Shaping a helical minibinder against a Thioalkalivibrio thioredoxin

Target, thioredoxin from Thioalkalivibrio: MSQSSSADKPGASGDLPALDAGGFHHRLQEVPGAAVVLFTRRGCSACHAMGDALRRWQVEGDAPALFCVDAEVDTALVREFEVFHLPALFVFVDGEYHGPLQTPPRVPLLRQALQARLRLPPEEAP

Starting binder, 74 residues: DIVEMYQELPRMFRAKARELARRGEYEKLEELVEYYEQLLDIALDLEENGGKSEEDKRDYREVYEKFENILNEN

Structure prediction before any mutation:
Amino acid sequence: MSQSSSADKPGASGDLPALDAGGFHHRLQEVPGAAVVLFTRRGCSACHAMGDALRRWQVEGDAPALFCVDAEVDTALVREFEVFHLPALFVFVDGEYHGPLQTPPRVPLLRQALQARLRLPPEEAP
Amino acid sequence: DIVEMYQELPRMFRAKARELARRGEYEKLEELVEYYEQLLDIALDLEENGGKSEEDKRDYREVYEKFENILNEN
């Protein structure tokens, strides 16, 4: 089954699909299960390290759906999620905000942190 | 534990950053962000060395005290 969506543009974090304010919520509602969104920018070494870890997780085959937001362009999303520092990661489940994810940029720790977050109830959206 | 430190530190940062932004205390917010960034950098170095660098542990503690002072103001 082939799908084509204008919301699946190449993102600021390499091959991760980018989301912008216009398509953010609609695209995430199309994702069954867990999705993780990376807020990032160019010129941020910590952001690049997290992006690299997420791409490695995709290669390992058990990553959730992964997306990125260019925090320099999508300032409305930055304000909505109250992003004061980059990188920032947020978990969505079945299109609904679940909560932030905080972890070093290593696949085993990302996996562990996601599993821990998913066992908790969703937080109220910011 | 490095995982617990990563969970606790960002939570404290987000809570205080929201408070400072709501109050319009942008100079203090900038200070908080700078200390937070330093803590994340040191924590990443510690993760890469298995938590064995005594210099990194000392640096982390010194920066953390400054970070914590902002958390405890007003």
């Amino acid at each position: 089954m082939s799908q084509s969506s204008s919301a699946d543009k190449p993102g600021a974090s390499g091959d991760l699909p980018a989301l912008d304010a216009g398509g953010f919520h609609h695209r995430l509602q199309e994702v069954p299960g867990a999705a993780v969104v990376l807020f990032t920018r160019r010129g941020c070494s910590a952001c690049h390290a997290m992006g690299d870890a997420l791409r490695r997780w995709q290669v390992e085959g058990d990553a959730p759906a992964l997306f990125c937001v260019d925090a320099e362009v999508d300032t409305a999303l930055v304000r909505e999620f109250e992003v004061f520092h980059l990188p920032a990661l947020f978990v969505f489940v079945d299109g609904e905000y679940h909560g932030p994810l905080q972890t070093p940029p290593r696949v085993p720790l990302l996996r562990q942190a996601l599993q821990a977050r998913l066992r908790l109830p969703p937080e109220e959206a910011p | 534990d490095i995982v617990e430190m990563y969970q606790e530190l960002p939570r404290m940062f987000r809570a205080k950053a929201r408070e400072l932004a709501r109050r319009g205390e942008y100079e203090k917010l900038e200070e908080l962000v700078e200390y937070y960034e330093q803590l994340l950098d040191i924590a990443l170095d510690l993760e890469e060395n298995g938590g064995k660098s005594e210099e990194d542990k000392r640096d982390y503690r010194e920066v953390y005290e400054k970070f914590e002072n902002i958390l405890n103001e007003n």

The site lies mostly on two target loops. One presents acidic E82, aromatic F84 and the imidazole ring of H85. The other runs from Q102 through T103 and P104 to basic R106. The binder meets both loops with its first and second helices. All structures here are predicted, and every verdict on binding is computed from them rather than measured. Each candidate is made from the running best, initially the starting binder, and edited positions always belong to the binder.

1. Predicted affinity after the edit A to R at position 17 stands far below that of the running best. The alanine, in the first helix, lies against target F84, and with arginine the model finds no reliable binding mode. A long, charged side chain probably cannot fit where a methyl group sits so close to the ring. The alanine stays.

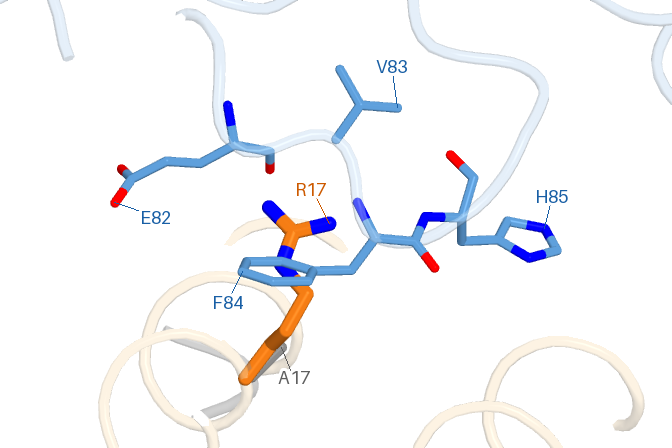
A to R at position 17, overlaid on the earlier pose near target E82, F84 and H85, with the old side chain gray, the new one orange and target residues blue. Only one of the repeated predictions is pictured each time, with dashes for its possible hydrogen bonds; only those that persist from model to model count as bonds in the text.

2. It would seem that Q to N at position 7 leaves predicted affinity about where it was. Neither amide makes a lasting contact with the target from this first-helix position, so shortening the side chain plausibly matters little. Binder R14 loses its contact with target F90 at no evident cost. The edit is not kept.

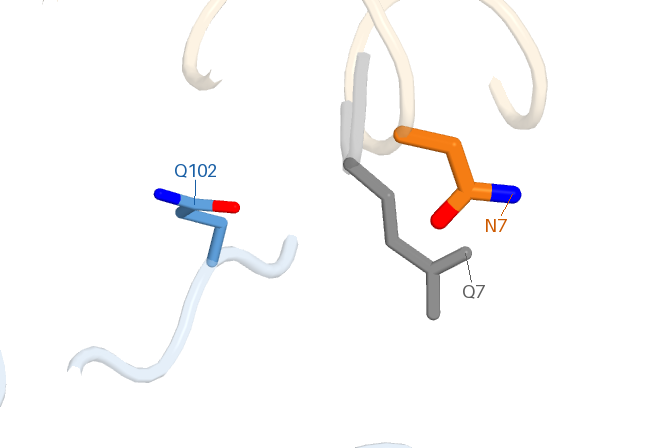
Q to N at position 7, with target Q102.

3. With R to L at position 18, A to Q at position 21 and L to N at position 29, affinity is estimated to be lower than that of the running best. All three original residues touch target F84, and R18 also forms a salt bridge with target E82. The variant cannot be placed with confidence. Losing the charge pair or putting amides beside the ring could each be responsible, and the set is dropped.

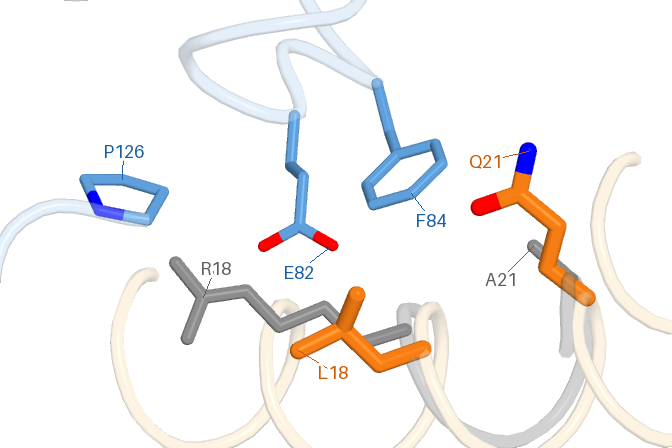
R to L at position 18 and A to Q at position 21, overlaid on the earlier pose near target E82 and F84.

4. In comparison to the running best, the binder carrying Y to I at position 6 shows a predicted loss of affinity. The tyrosine, early in the first helix, rests on target T103 and P104, while the variant's placement is uncertain. Isoleucine branches right beside the backbone, a shape that may suit the helix or this patch poorly. Tyrosine is retained.

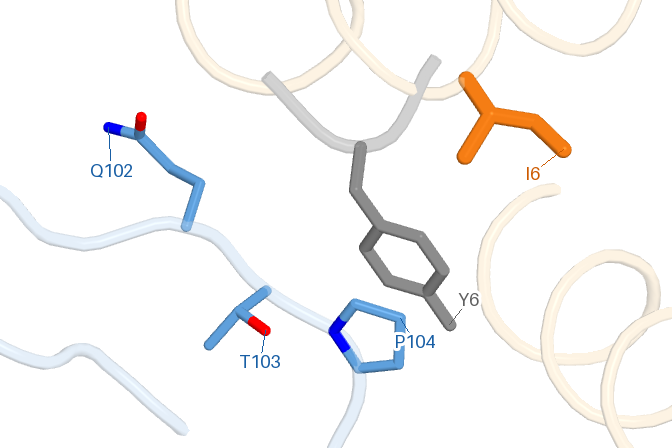
Y to I at position 6, with target Q102, T103 and P104.

5. In the presence of R to K at position 18, modelled binding appears essentially unaffected. Lysine preserves the salt bridge to target E82, though it gives up arginine's contact with target F84. Binder R14 also loses its hydrogen bonds to the backbone of target F81 and E82. Either positive side chain seems adequate at position 18, and the running best is unchanged.

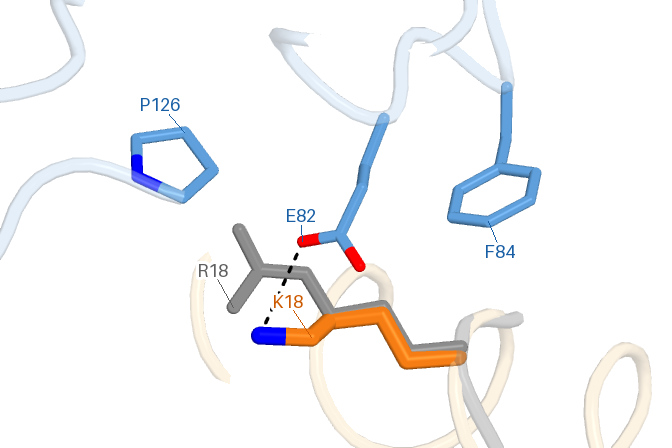
R to K at position 18, with target E82 and F84.

6. The edit Y to H at position 36 is predicted to weaken binding. From the second helix, the tyrosine leans on target H85, and with histidine the complex is no longer modelled convincingly. The smaller, more polar ring may cover its partner less well. The edit is set aside.

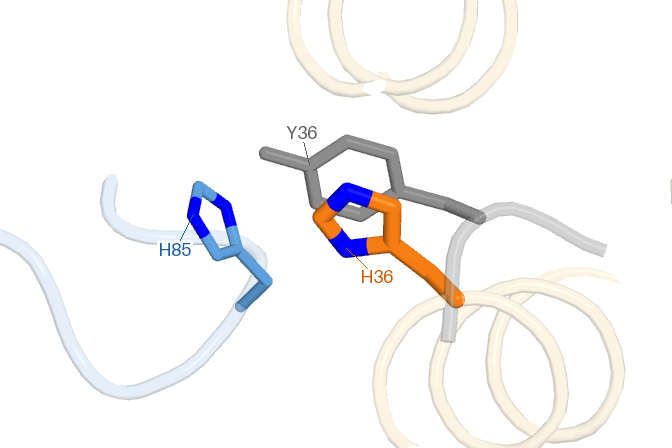
Y to H at position 36, with target H85.

7. Computed affinity after F to N at position 13 stands below that of the running best. This first-helix phenylalanine touches both target F84 and H85, whereas the asparagine variant has no dependable pose. A small amide is probably a poor substitute for a broad nonpolar face against two rings. F13 remains.

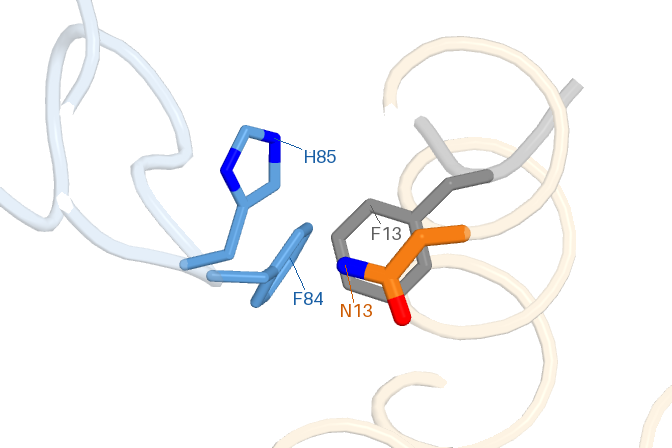
F to N at position 13, with target F84 and H85.

8. Together, V to Y at position 3, Q to I at position 7 and R to N at position 18 would seem to leave predicted affinity lower. Beforehand, binder V3 only grazes target Q112, Q7 has no regular partner, and R18 pairs with target E82. Afterwards the binding mode is unresolved. The missing positive charge is a plausible cause, but the effects cannot be separated, and no edit is kept.

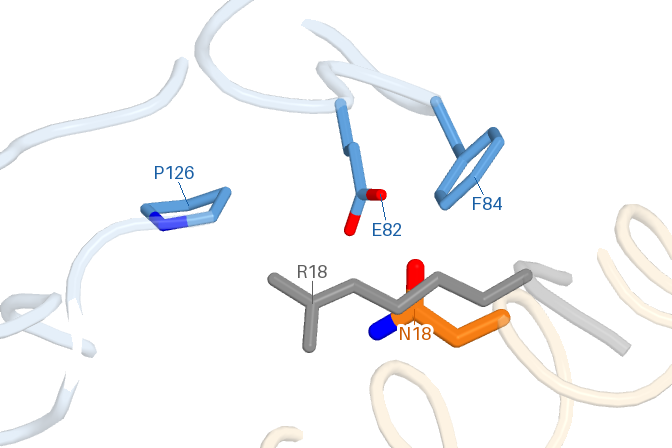
R to N at position 18, with target E82 and F84.

9. The affinity of the variant with L to E at position 40 is estimated to be higher than that of the running best. Leucine, in the second helix, simply rests against target H85, whereas glutamate forms a hydrogen bond with it. An imidazole can donate such a bond to a carboxylate, which likely explains the gain. This candidate becomes the running best.

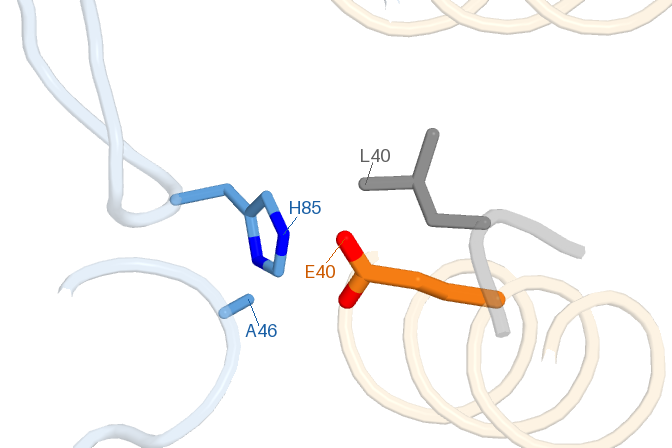
L to E at position 40, with target A46 and H85.

10. In comparison to the running best, the binder carrying A to W at position 17, R to I at position 18 and Y to N at position 36 shows a large predicted loss of affinity. The original residues meet target F84, E82 and H85 respectively, and no trustworthy pose emerges without them. Crowding by tryptophan, a lost charge pair and a missing ring could all contribute. All three edits are discarded.

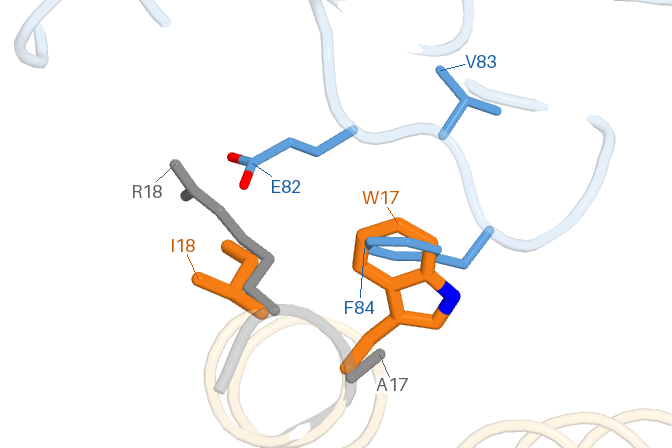
A to W at position 17 and R to I at position 18, overlaid on the earlier pose near target E82, V83 and F84.

11. In the presence of F to I at position 13, A to R at position 17 and E to D at position 37, modelled binding appears greatly diminished. Binder F13 and A17 normally meet target F84, and E37 forms a hydrogen bond with target H85, but this variant has no well-defined placement. Arginine at position 17 is very costly alone in candidate 1, so the result says little about the other two edits. The running best stands.

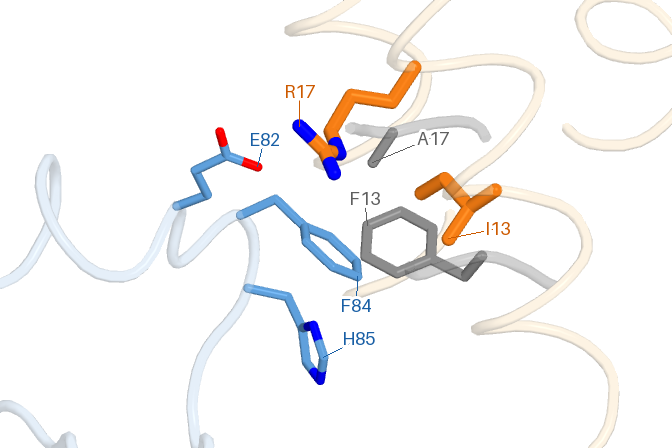
F to I at position 13 and A to R at position 17, with target E82, F84 and H85.

12. The combination of Q to S at position 7, P to D at position 10 and A to F at position 21 is predicted to improve binding. Each position keeps its target partner: 7 brushes Q102, 10 lies against Q102, and 21 against F84. Elsewhere, binder I2 gains contacts with target P104 and L109, and binder V3 with target Q112, while binder R14 loses a hydrogen bond to the target E82 backbone. Removing a proline may let the first helix settle, and phenylalanine offers F84 more surface, but neither idea is tested alone. All three edits are carried forward.

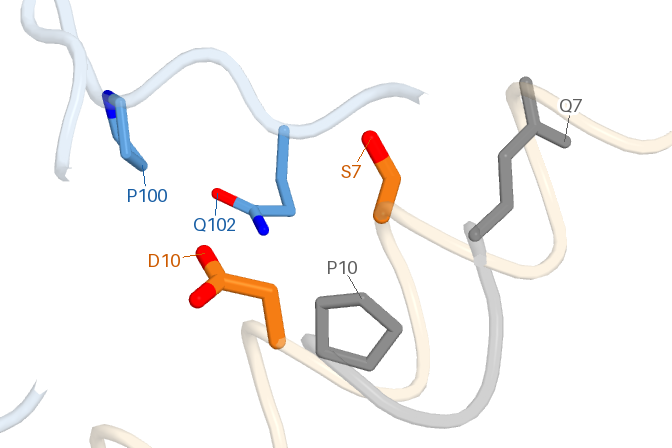
P to D at position 10 and Q to S at position 7, with target P100 and Q102.

13. Predicted affinity after Y to E at position 6 stands below that of the running best. Tyrosine now spans target Q102, T103 and P104, while glutamate holds only Q102. A new hydrogen bond from binder Y36 to target Q102 does not make up the difference. The threonine and proline seem to prefer nonpolar cover to a carboxylate, and Y6 stays.

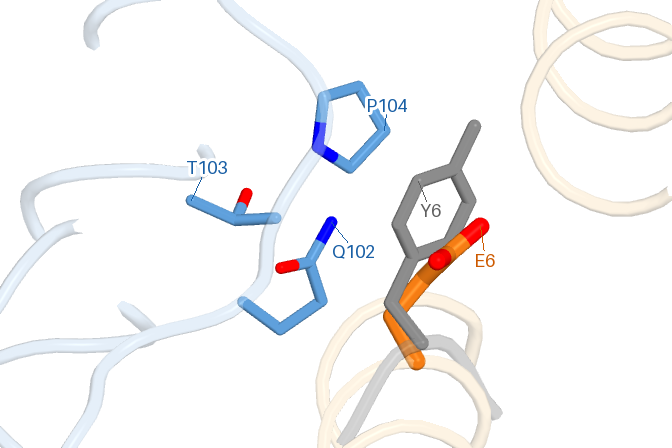
Y to E at position 6, with target Q102, T103 and P104.

14. It would seem that E to Y at position 47 leaves predicted affinity higher. This second-helix position trades a salt bridge with target R106 for contact with target L109, and neighbouring binder E48 takes over the bridge. The design thus adds nonpolar contact while keeping a charge pair, a likely source of the gain, even though binder E40 loses its hydrogen bond to target H85. Y47 joins the running best.

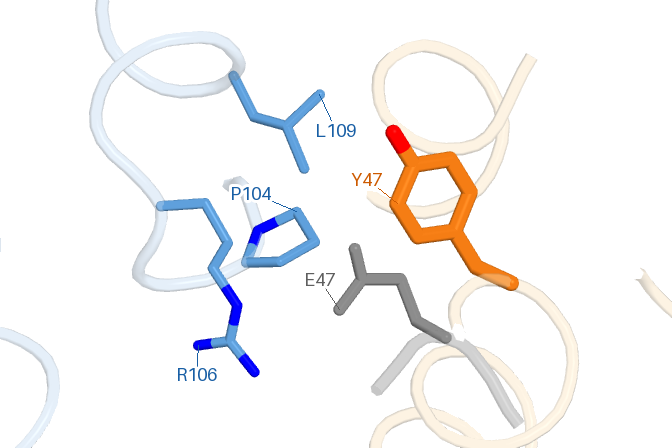
E to Y at position 47, with target P104, R106 and L109.

15. The affinity of the variant with Y to L at position 6 is estimated to be close to that of the running best. Leucine lets go of target Q102 but still covers T103 and P104, and hydrogen bonds appear from binder Y36 to target Q102 and from binder E40 to target H85. A ring is apparently not essential here. Leucine may fare better than isoleucine because it branches farther from the backbone, though the two are tried in different backgrounds. The edit is not adopted.

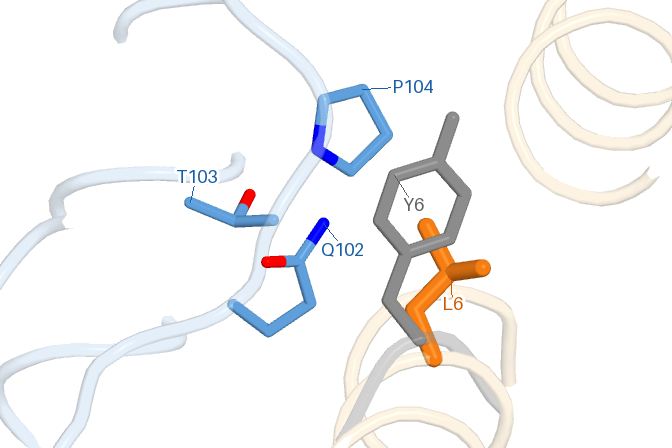
Y to L at position 6, with target Q102, T103 and P104.

16. In comparison to the running best, the binder carrying E to Q at position 40, L to F at position 44 and E to D at position 48 shows a predicted gain in affinity. Along the second helix, Q40 forms a hydrogen bond with target Q102, where glutamate only skims H85 and Q102. Binder F44 extends leucine's contact with target P104 to P105 and R106, and D48 maintains the salt bridge to target R106. The new bond and the broader ring may both help, though their shares are unknown. This set is carried forward.

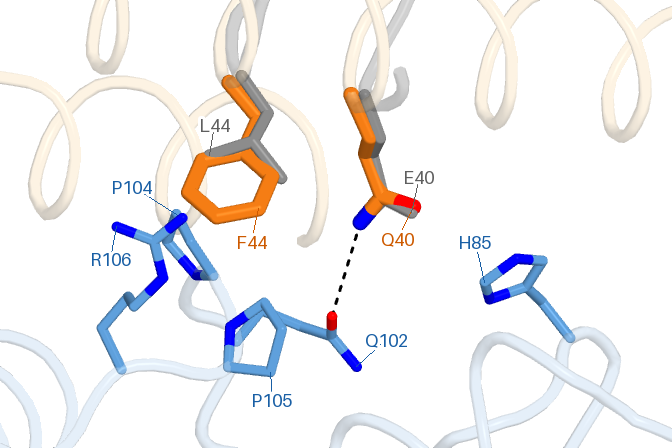
L to F at position 44 and E to Q at position 40, with target H85, Q102, P104, P105 and R106.

17. In the presence of Y to F at position 6, R to E at position 14 and D to Y at position 48, modelled binding appears sharply diminished. Phenylalanine keeps all of tyrosine's partners. Position 14 makes only glancing contacts before and after, but now puts a negative charge near target E82, and Y48 abandons the salt bridge to target R106. Binder E37 also loses its hold on target H85, while binder R18 regains target F84. The charge changes are the likelier causes, although neither is isolated. Nothing is kept.

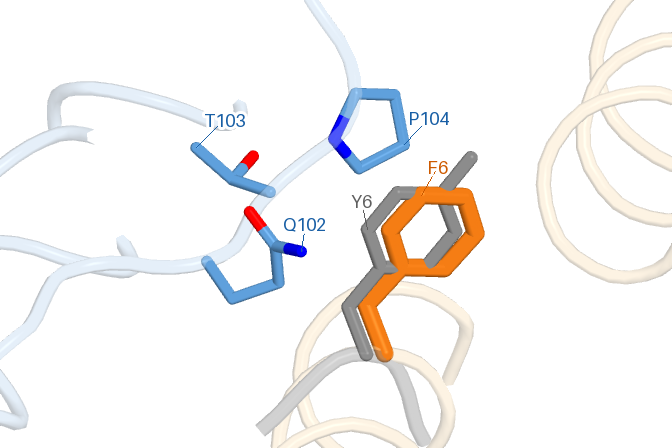
Y to F at position 6, with target Q102, T103 and P104.

18. Combining V to F at position 3, Y to W at position 6 and A to R at position 17 is predicted to weaken binding greatly. The binder shifts: F3 keeps target Q112 and A113 but trades L109 for A116, W6 scarcely reaches target Q102, and R17 still meets target F84. Binder I2 leaves target P104 and L109, and new salt bridges from binder D1 and R14 to target R119 and E123 do not compensate. The added bulk probably displaces the first helix, and arginine at position 17 is already costly alone. The edits are dropped.

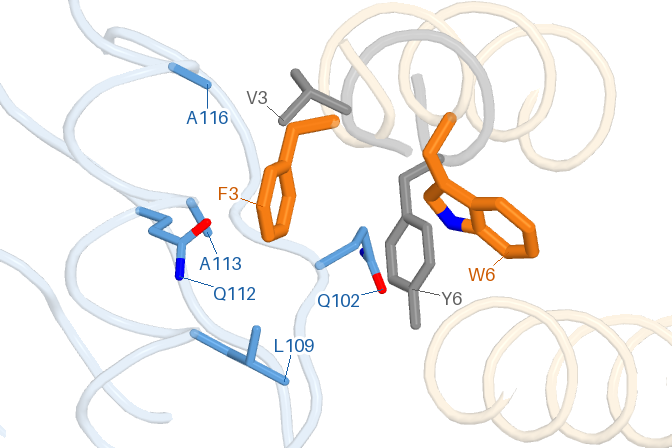
V to F at position 3 and Y to W at position 6, with the old binder overlaid on the new pose near target Q102, L109, Q112, A113 and A116.

19. Computed affinity after R to K at position 18 stands about level with that of the running best. As in candidate 5, lysine keeps the salt bridge to target E82, again suggesting that either cation serves. Binder R22 loses its own bridge to E82 without an evident penalty. Arginine is retained.

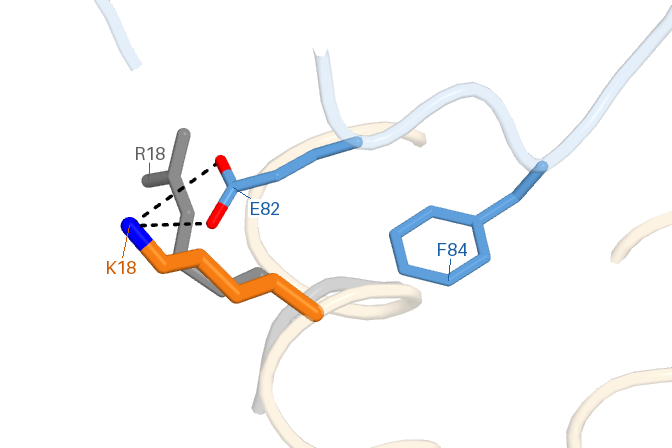
R to K at position 18, with target E82 and F84.

The best design overall is candidate 16, which has a confidently modelled interface and is predicted to bind far better than the starting binder. Its edits leave S7, D10, F21, Q40, F44, Y47 and D48.

Final binder: DIVEMYSELDRMFRAKARELFRRGEYEKLEELVEYYEQLQDIAFDLYDNGGKSEEDKRDYREVYEKFENILNEN

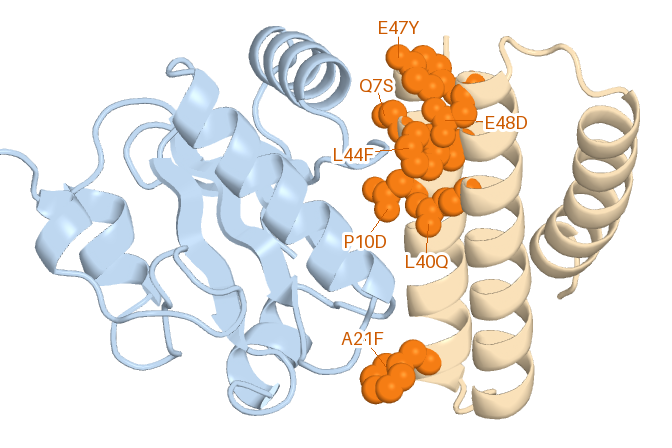
The whole final complex, with the target pale blue, the binder pale orange and side chains that differ from the start as orange spheres.

The predictions favor a binder that encloses target F84 and H85. Single edits support phenylalanine at position 13, tyrosine at 36 and a small residue at 17. Binder F21 and L29 complete the cover of F84, and E37 forms a hydrogen bond with H85. Position 40 does well with a polar side chain, glutamate reaching target H85 or, in the best design, glutamine reaching target Q102.

They also favor nonpolar cover from target T103 and P104 across to L109. Position 6 takes tyrosine or leucine, and position 47 does better with tyrosine than with glutamate, with an acid next door to meet target R106. Binder I2, V3 and F44 add to this surface, though none is tested alone. Complementary charges flank the site: arginine or lysine at position 18 for target E82, and an acid at 48 for target R106.

The edits to avoid, by these predictions, are arginine at position 17 above all, then isoleucine or glutamate at 6, asparagine at 13 and histidine at 36. Removing the charge at 18 or 48, reversing it at 14, and placing tryptophan at 6 or 17 also accompany predicted losses, but only in combination with other edits.